# A minibinder against the small subunit of exodeoxyribonuclease 7

The surface covered by this binder ran along the helices of the exodeoxyribonuclease 7 small subunit and took in a short connecting loop. It mixed aliphatic and aromatic side chains with charged and polar ones. The binder, a helical protein of 81 residues, lay against it through its long first helix.

Target sequence: MTENATSTDMNTPATSLTDKERELIAQMPYEEARDKLIQAVQALETGGLNLDQSMRQWEIGEALAKRAQGLLNDVRAKLDQAQAEQAANEATAGTQSNLD

Starting binder: SKKEKKEIKKILRLILIKKFLDYYKEDLSLNEQLVEILSNNPDFETNPELQEFKAAAEKNMKILKEEIKSVEKEIKKVEAE

The predicted pose of the binder on its target:
């Protein structure tokens, strides 16, 4: 998908995310979601948006935040598994089986 | 009204910044967990890449802690107004 497909047209009433936008965000890599979330925050801070445009940036930011949080949750699950494996290996290494 | 629209925009910004703060706190927690995992790796003492990875994570933690403090101060300032 090119930039033109993700661009917001000035002539399109954009009070909520399209299904295409939601799908693109759902597949977005972590670094891209983070960078676009920062951009949405900056757009709201800079001003110059009317209320409808502000609501749209907020909706974009909300969806990006959910994507980023989901990806962080995935990383946490992997780190939790790695820690559990370290704890199990340490317990096995420190406890010799004297049983058959 | 103009006052109401300005207040709504401020509220939207605050909500999004608080979500961004939660993201930073989670990222910090993950770096802390990574440092612990790397420190407990049996190869850590003999593997310079693991040592460099831990140092990078610790540097990220310092940056994130400062960012979190700055964002928390901004949120409290805005909420007090």

All structures and binding outcomes here were predicted by computer, and none was measured. In each round, a script made one or more swaps in the running best, and the variant was compared with that design.

## Round 1: R13K

R13K merited a look because it left predicted binding about where it was. The binder's arginine had packed against target E45 and formed a salt bridge with it. Lysine kept the packing and the positive charge but lost the bridge, which suggested that this particular ion pair contributed little. The starting design remained the running best.

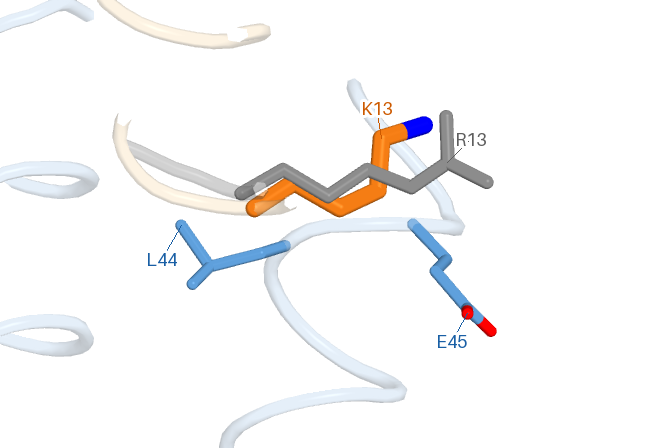
R13K beside target L44 and E45, with the old side chain in gray, the new one in orange and target residues in blue. Throughout, dashed lines are the polar contacts of just the one model drawn; the text follows the consensus of the predictions, so the two can differ.

## Round 2: I17L/E74R

Once I17L/E74R was in the sequence, predicted affinity was much higher. Binder I17 had only grazed target V41, whereas leucine, which branches farther from the backbone, settled against it. On the binder's second helix, E74 had made no lasting contact, but arginine formed a salt bridge with target E45. Binder R13 gave up its own bridge to E45 and gained contact with target L44.

Better nonpolar packing and the reversal of a charge near an acidic residue were both plausible causes, and neither swap was tested alone. Both were carried forward.

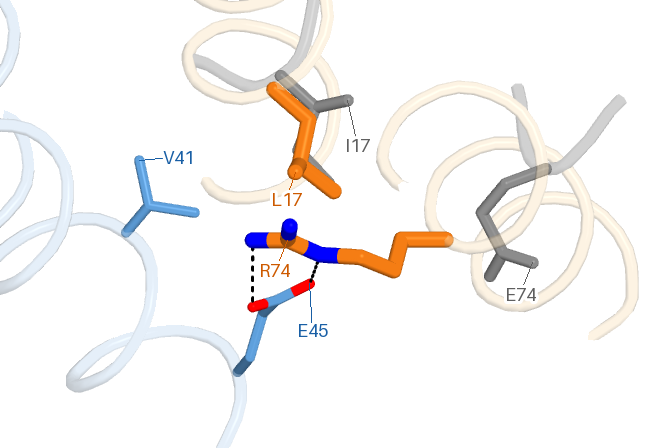
I17L/E74R with target V41 and E45.

## Round 3: K5Y/I37T

The effect of K5Y/I37T was to lower computed affinity sharply. Tyrosine rested on target L51 as lysine had, but binder I8 and K9 lost their hold on that leucine, and K9 also left target S54. At the far end of the helix, threonine kept contact with target L79, Q83 and Q86, adding a hydrogen bond to Q83 while losing A82. The damage could have arisen at either end, and the pair was discarded.

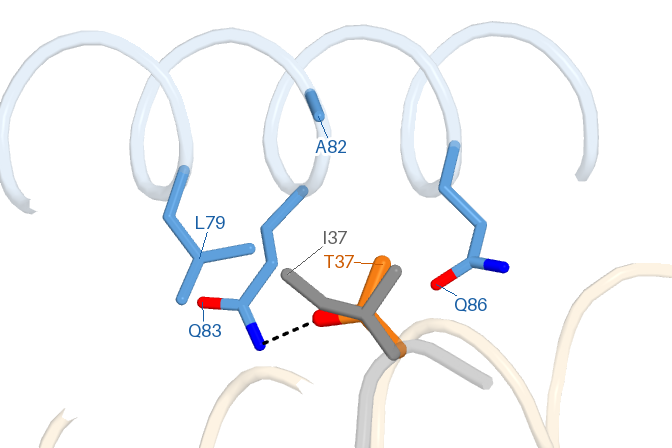
I37T with target L79, A82, Q83 and Q86.

## Round 4: L30S

With L30S swapped in, the design ended up a far weaker binder in the model. Leucine had nestled among target L72, V75, R76 and L79. The small, polar serine scarcely reached this patch, and binder E26 also slipped off target L72. The loss of buried nonpolar surface was the likely cause, and L30 was retained.

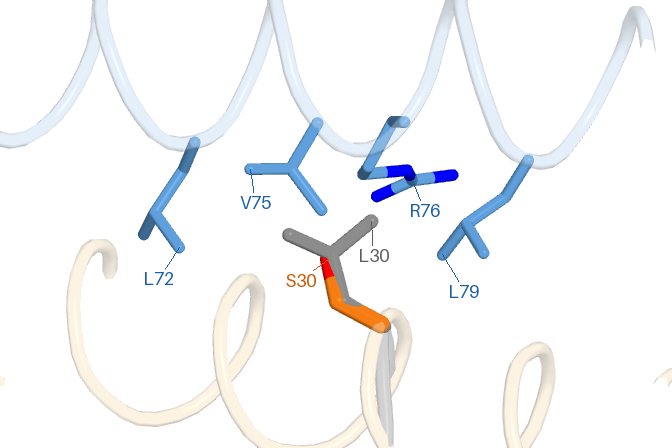
L30S with target L72, V75, R76 and L79.

## Round 5: L16V

Under the L16V variant, interaction with the target was predicted to be disfavoured. Leucine had reached target V41, L44 and G61, but valine met W58 instead, and the binder shifted. Binder F20 moved onto target W58, G61 and E62, while contacts with target L49 and L51 were lost. Leucine's reach apparently helped to set the position of the whole helix, and the swap was dropped.

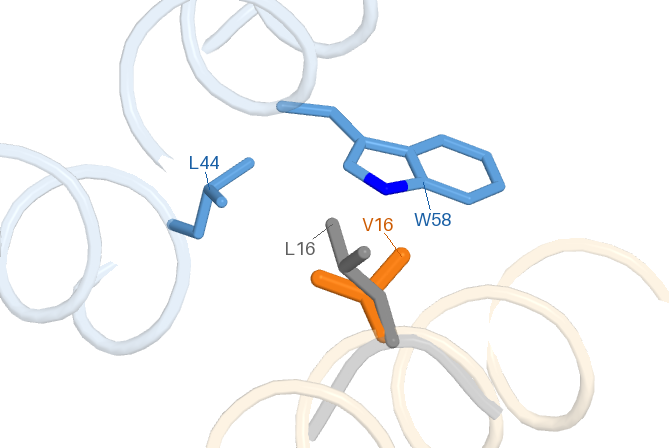
L16V with target L44 and W58, the old binder superimposed on the new pose.

## Round 6: I15W

When I15W went ahead, the running best was roughly matched in predicted binding. Tryptophan preserved the contact with target W58 and extended to E62, while binder K19 lost both its packing and its salt bridge there. Binder F20 also parted from target V41. Gains and losses may have cancelled, or none may have mattered much. I15 stayed.

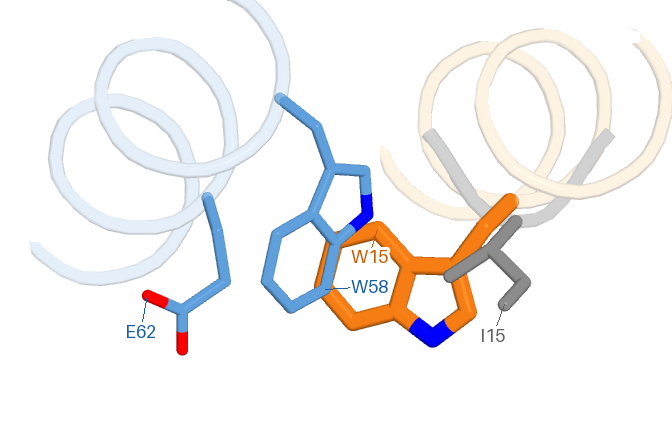
I15W with target W58 and E62.

## Round 7: L12W/E26W

L12W/E26W deserved attention because it severely impaired predicted binding. Binder L12 had fitted against target S54, M55 and W58, and binder E26 had touched target L72 and paired with R76. The variant could not be placed reliably on the target, so its contacts were unknown. Crowding at position 12 and loss of the charge at 26 were both possible explanations. Neither swap was kept.

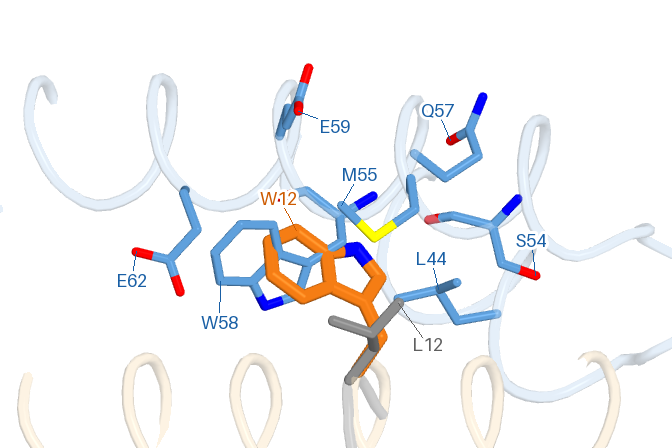
L12W laid onto the earlier design's pose, among target residues including L44, S54, M55 and W58.

## Round 8: K19A

Once K19A was in place, computed affinity was higher. Lysine had lain against target E62 and formed a salt bridge with it, whereas alanine only brushed E62 and A65. Elsewhere, binder L16 gained contact with target E62, and binder E26 with target Q69.

A salt bridge must repay the cost of stripping water from its charges and immobilising a flexible side chain. This one may not have done so, or alanine may have let the helices sit closer. K19A joined I17L/E74R in the running best.

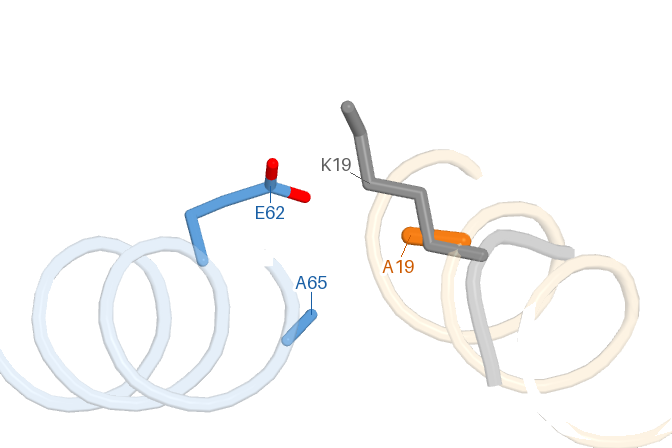
K19A with target E62 and A65.

## Round 9: L12M

What L12M did to this binder was to lower its predicted affinity greatly. Methionine touched target S54, M55 and W58, just as leucine had. Binder K5 lost target L51 and binder E26 lost Q69, while binder D27 gained L72. These modest changes did not explain so large a fall, although the more flexible methionine may have been costlier to hold in place. Leucine was kept.

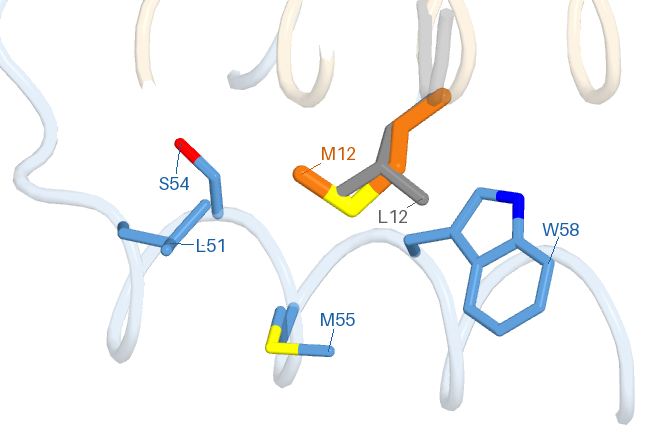
L12M with target L51, S54, M55 and W58.

## Round 10: L12M/Y24D

Swapping in L12M/Y24D produced a binder expected to be much weaker. This time methionine also reached target L44, while binder L16 lost L44 and A40. Binder position 24 stayed at the margin, skimming target I38 as tyrosine and Y30 and R34 as aspartate. Because L12M alone had already caused a large loss, the part played by Y24D could not be judged. The running best stood.

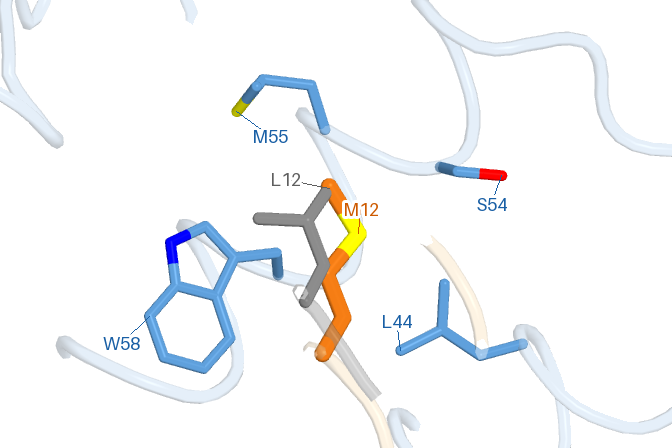
L12M in the double variant, with target L44, S54, M55 and W58.

## Round 11: L16A

Under L16A, the modelled interaction was strongly disfavoured. In the running best, leucine spanned target A40, V41, L44, G61 and E62, while alanine met only W58. As with valine, the binder shifted, its F20 moved onto target W58 and G61, and its K5 and I8 left target L51. The phenylalanine seemed to be filling the vacated space at the expense of the original fit. The swap was set aside.

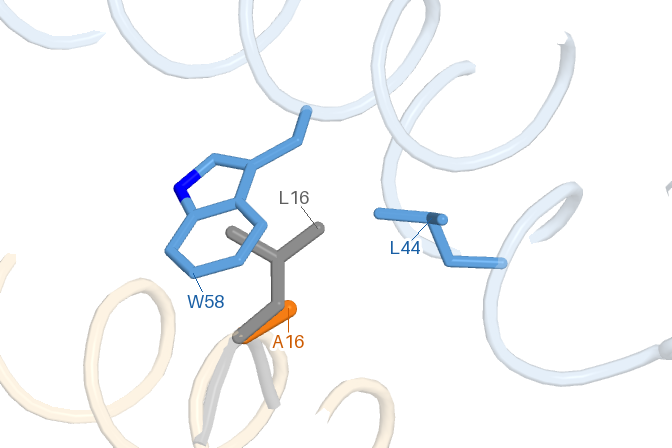
L16A with target L44 and W58, the old binder superimposed on the new pose.

## Round 12: E4K

With E4K made, the variant about equalled the running best in computed binding. Neither glutamate nor lysine at this position near the binder's N-terminus made steady contact with the target, which probably explained why the charge reversal mattered so little. E4 was left as it was.

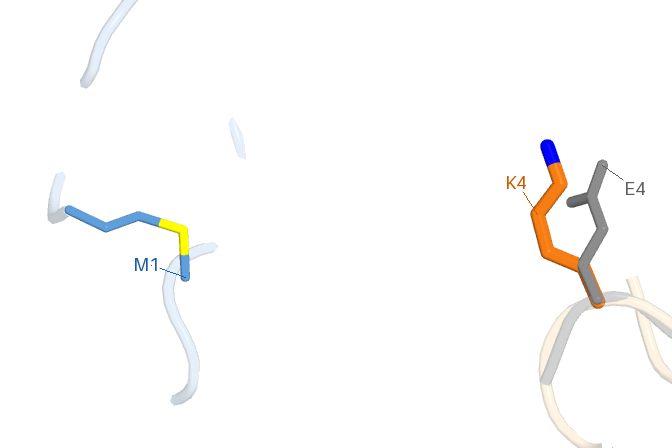
E4K with target M1.

## Round 13: I37V

I37V was of interest because it hardly moved predicted binding. Valine lost target L79 but still packed against A82 and Q83, and the binder's backbone still formed its hydrogen bond to Q86. A slightly smaller nonpolar side chain thus appeared adequate here, but the swap brought no clear gain and was not adopted.

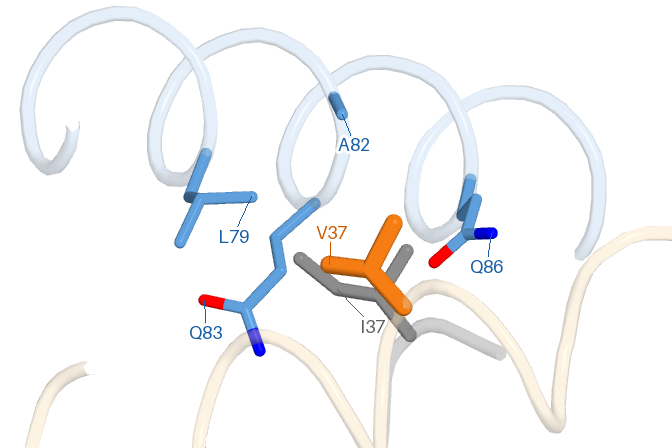
I37V with target L79, A82, Q83 and Q86.

## Round 14: L12V

Once L12V was introduced, expected affinity was far lower. Valine retained target W58 and picked up L44, but no longer reached S54 or M55, and binder L16 lost target E62. Since both the shorter valine and the unbranched methionine had fared badly, the site seemed to select for leucine's shape beyond its hydrophobicity. L12 again stayed.

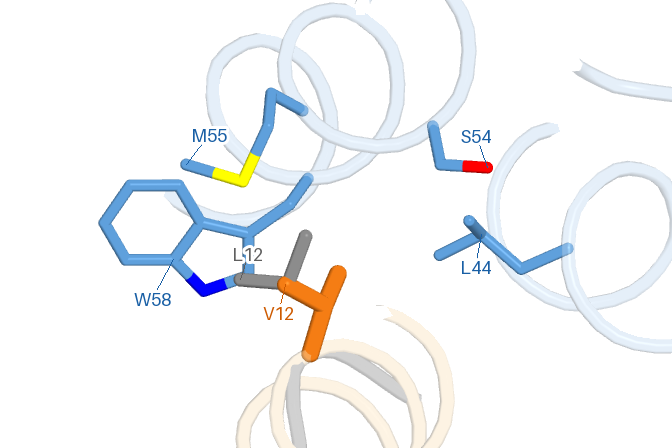
L12V with target L44, S54, M55 and W58.

## Round 15: R13V

The effect of R13V was to reduce modelled affinity. Arginine had rested on target L44, and valine touched both L44 and E45. Nearby, however, binder L16 lost target A40 and binder F20 lost V41. Lysine had been tolerated here in the starting design, so length or positive charge may have mattered, as may valine's poorer fit to a helical backbone. R13 was retained.

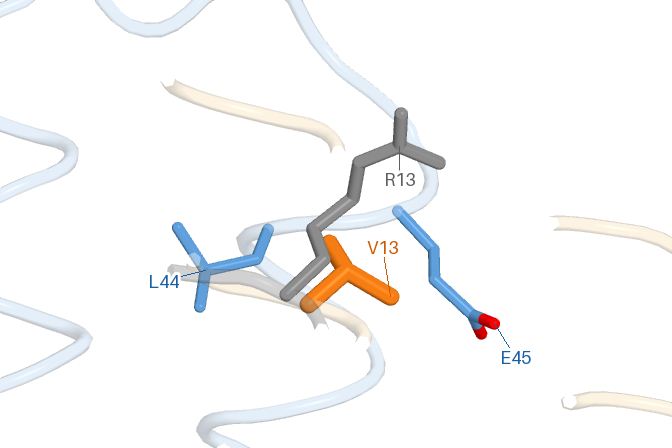
R13V with target L44 and E45.

## Round 16: L16Q/L30E

With L16Q/L30E swapped in, the design ended up much weaker in predicted binding. Glutamine exchanged the broad contacts of L16 for target W58 alone, and the binder again shifted and lost its grip on target L51. Glutamate at position 30 kept target L72 and formed a salt bridge with R76, but gave up V75 and L79. Each swap put a polar group on a largely nonpolar patch, though their effects could not be separated. Both were rejected.

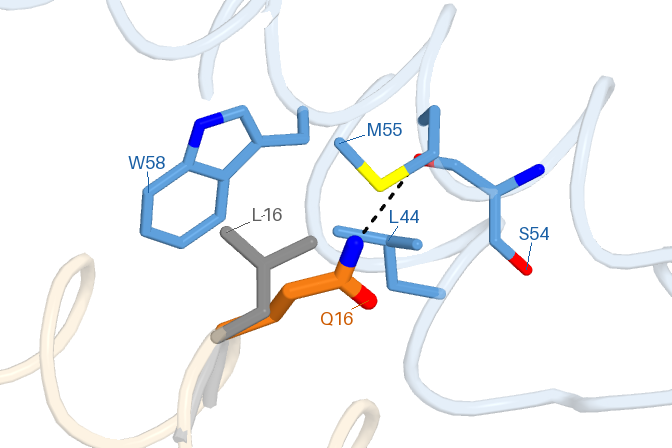
L16Q with target L44, S54, M55 and W58, the old binder superimposed on the new pose.

## Round 17: Y23V

Under the Y23V variant, the computed interaction was favoured. Tyrosine had formed a hydrogen bond to target Y30 and lain against Y30, R34, L37, A68 and L72. Valine sat more compactly on Y30, A65 and A68, and its neighbours took up the released surface: binder L16 reached target L37, binder Y24 reached R34, and binder D27 reached L72. The smaller side chain may have allowed a closer fit that outweighed the lost hydrogen bond. Y23V was carried forward.

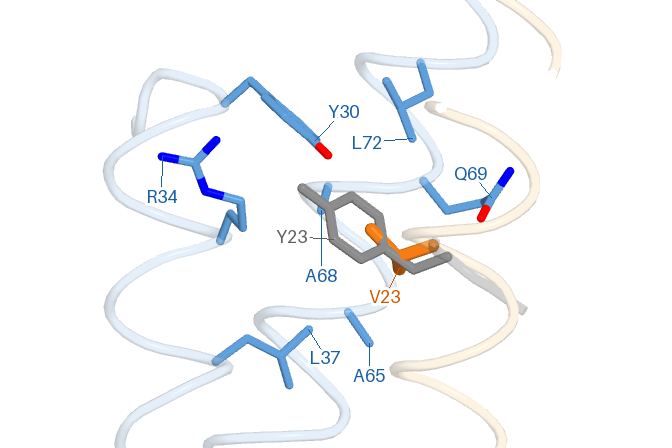
Y23V with target Y30, R34, L37, A65, A68, Q69 and L72.

## The resulting design: I17L/K19A/Y23V/E74R

The best design overall carried I17L/K19A/Y23V/E74R. It was predicted to bind far better than the start, and its interface was modelled with confidence.

Final binder: SKKEKKEIKKILRLILLKAFLDVYKEDLSLNEQLVEILSNNPDFETNPELQEFKAAAEKNMKILKEEIKSVEKRIKKVEAE

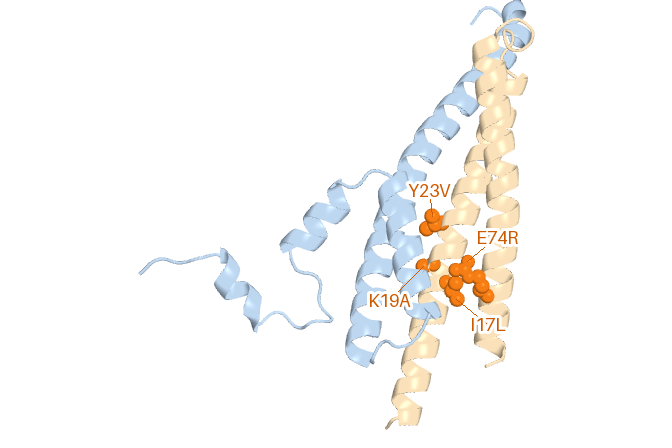
The whole final complex, with the target in pale blue, the binder in pale orange and the side chains changed from the start as orange spheres.

## What this target wanted from a binder

The predictions favoured a long helix anchored by leucines: L12 against target S54, M55 and W58, L16 between the target helices bearing V41 and G61, and L30 on the patch from target L72 to L79. Every variant that replaced one of these was predicted to bind less well, even when the replacement was nonpolar.

Between the anchors, the predictions preferred small side chains facing the region around target A65, with alanine at binder position 19 and valine at 23. Near target V41 and E45, they favoured binder L17 and R74, tested only as a pair, and a long, basic residue at 13. Binder F20 added nonpolar packing, while E26, S29, Q33 and E36 supplied polar contacts along target R76, D80 and Q83, though their individual worth was not tested. Binder positions 4, 15 and 37 tolerated lysine, tryptophan and valine, respectively.

The changes to avoid, by these predictions, were shortening or reshaping the anchor leucines, making them polar, and placing valine at 13. A salt bridge or hydrogen bond was not in itself a reason to keep a residue, since predicted binding improved at both 19 and 23 when a smaller, nonpolar side chain took its place.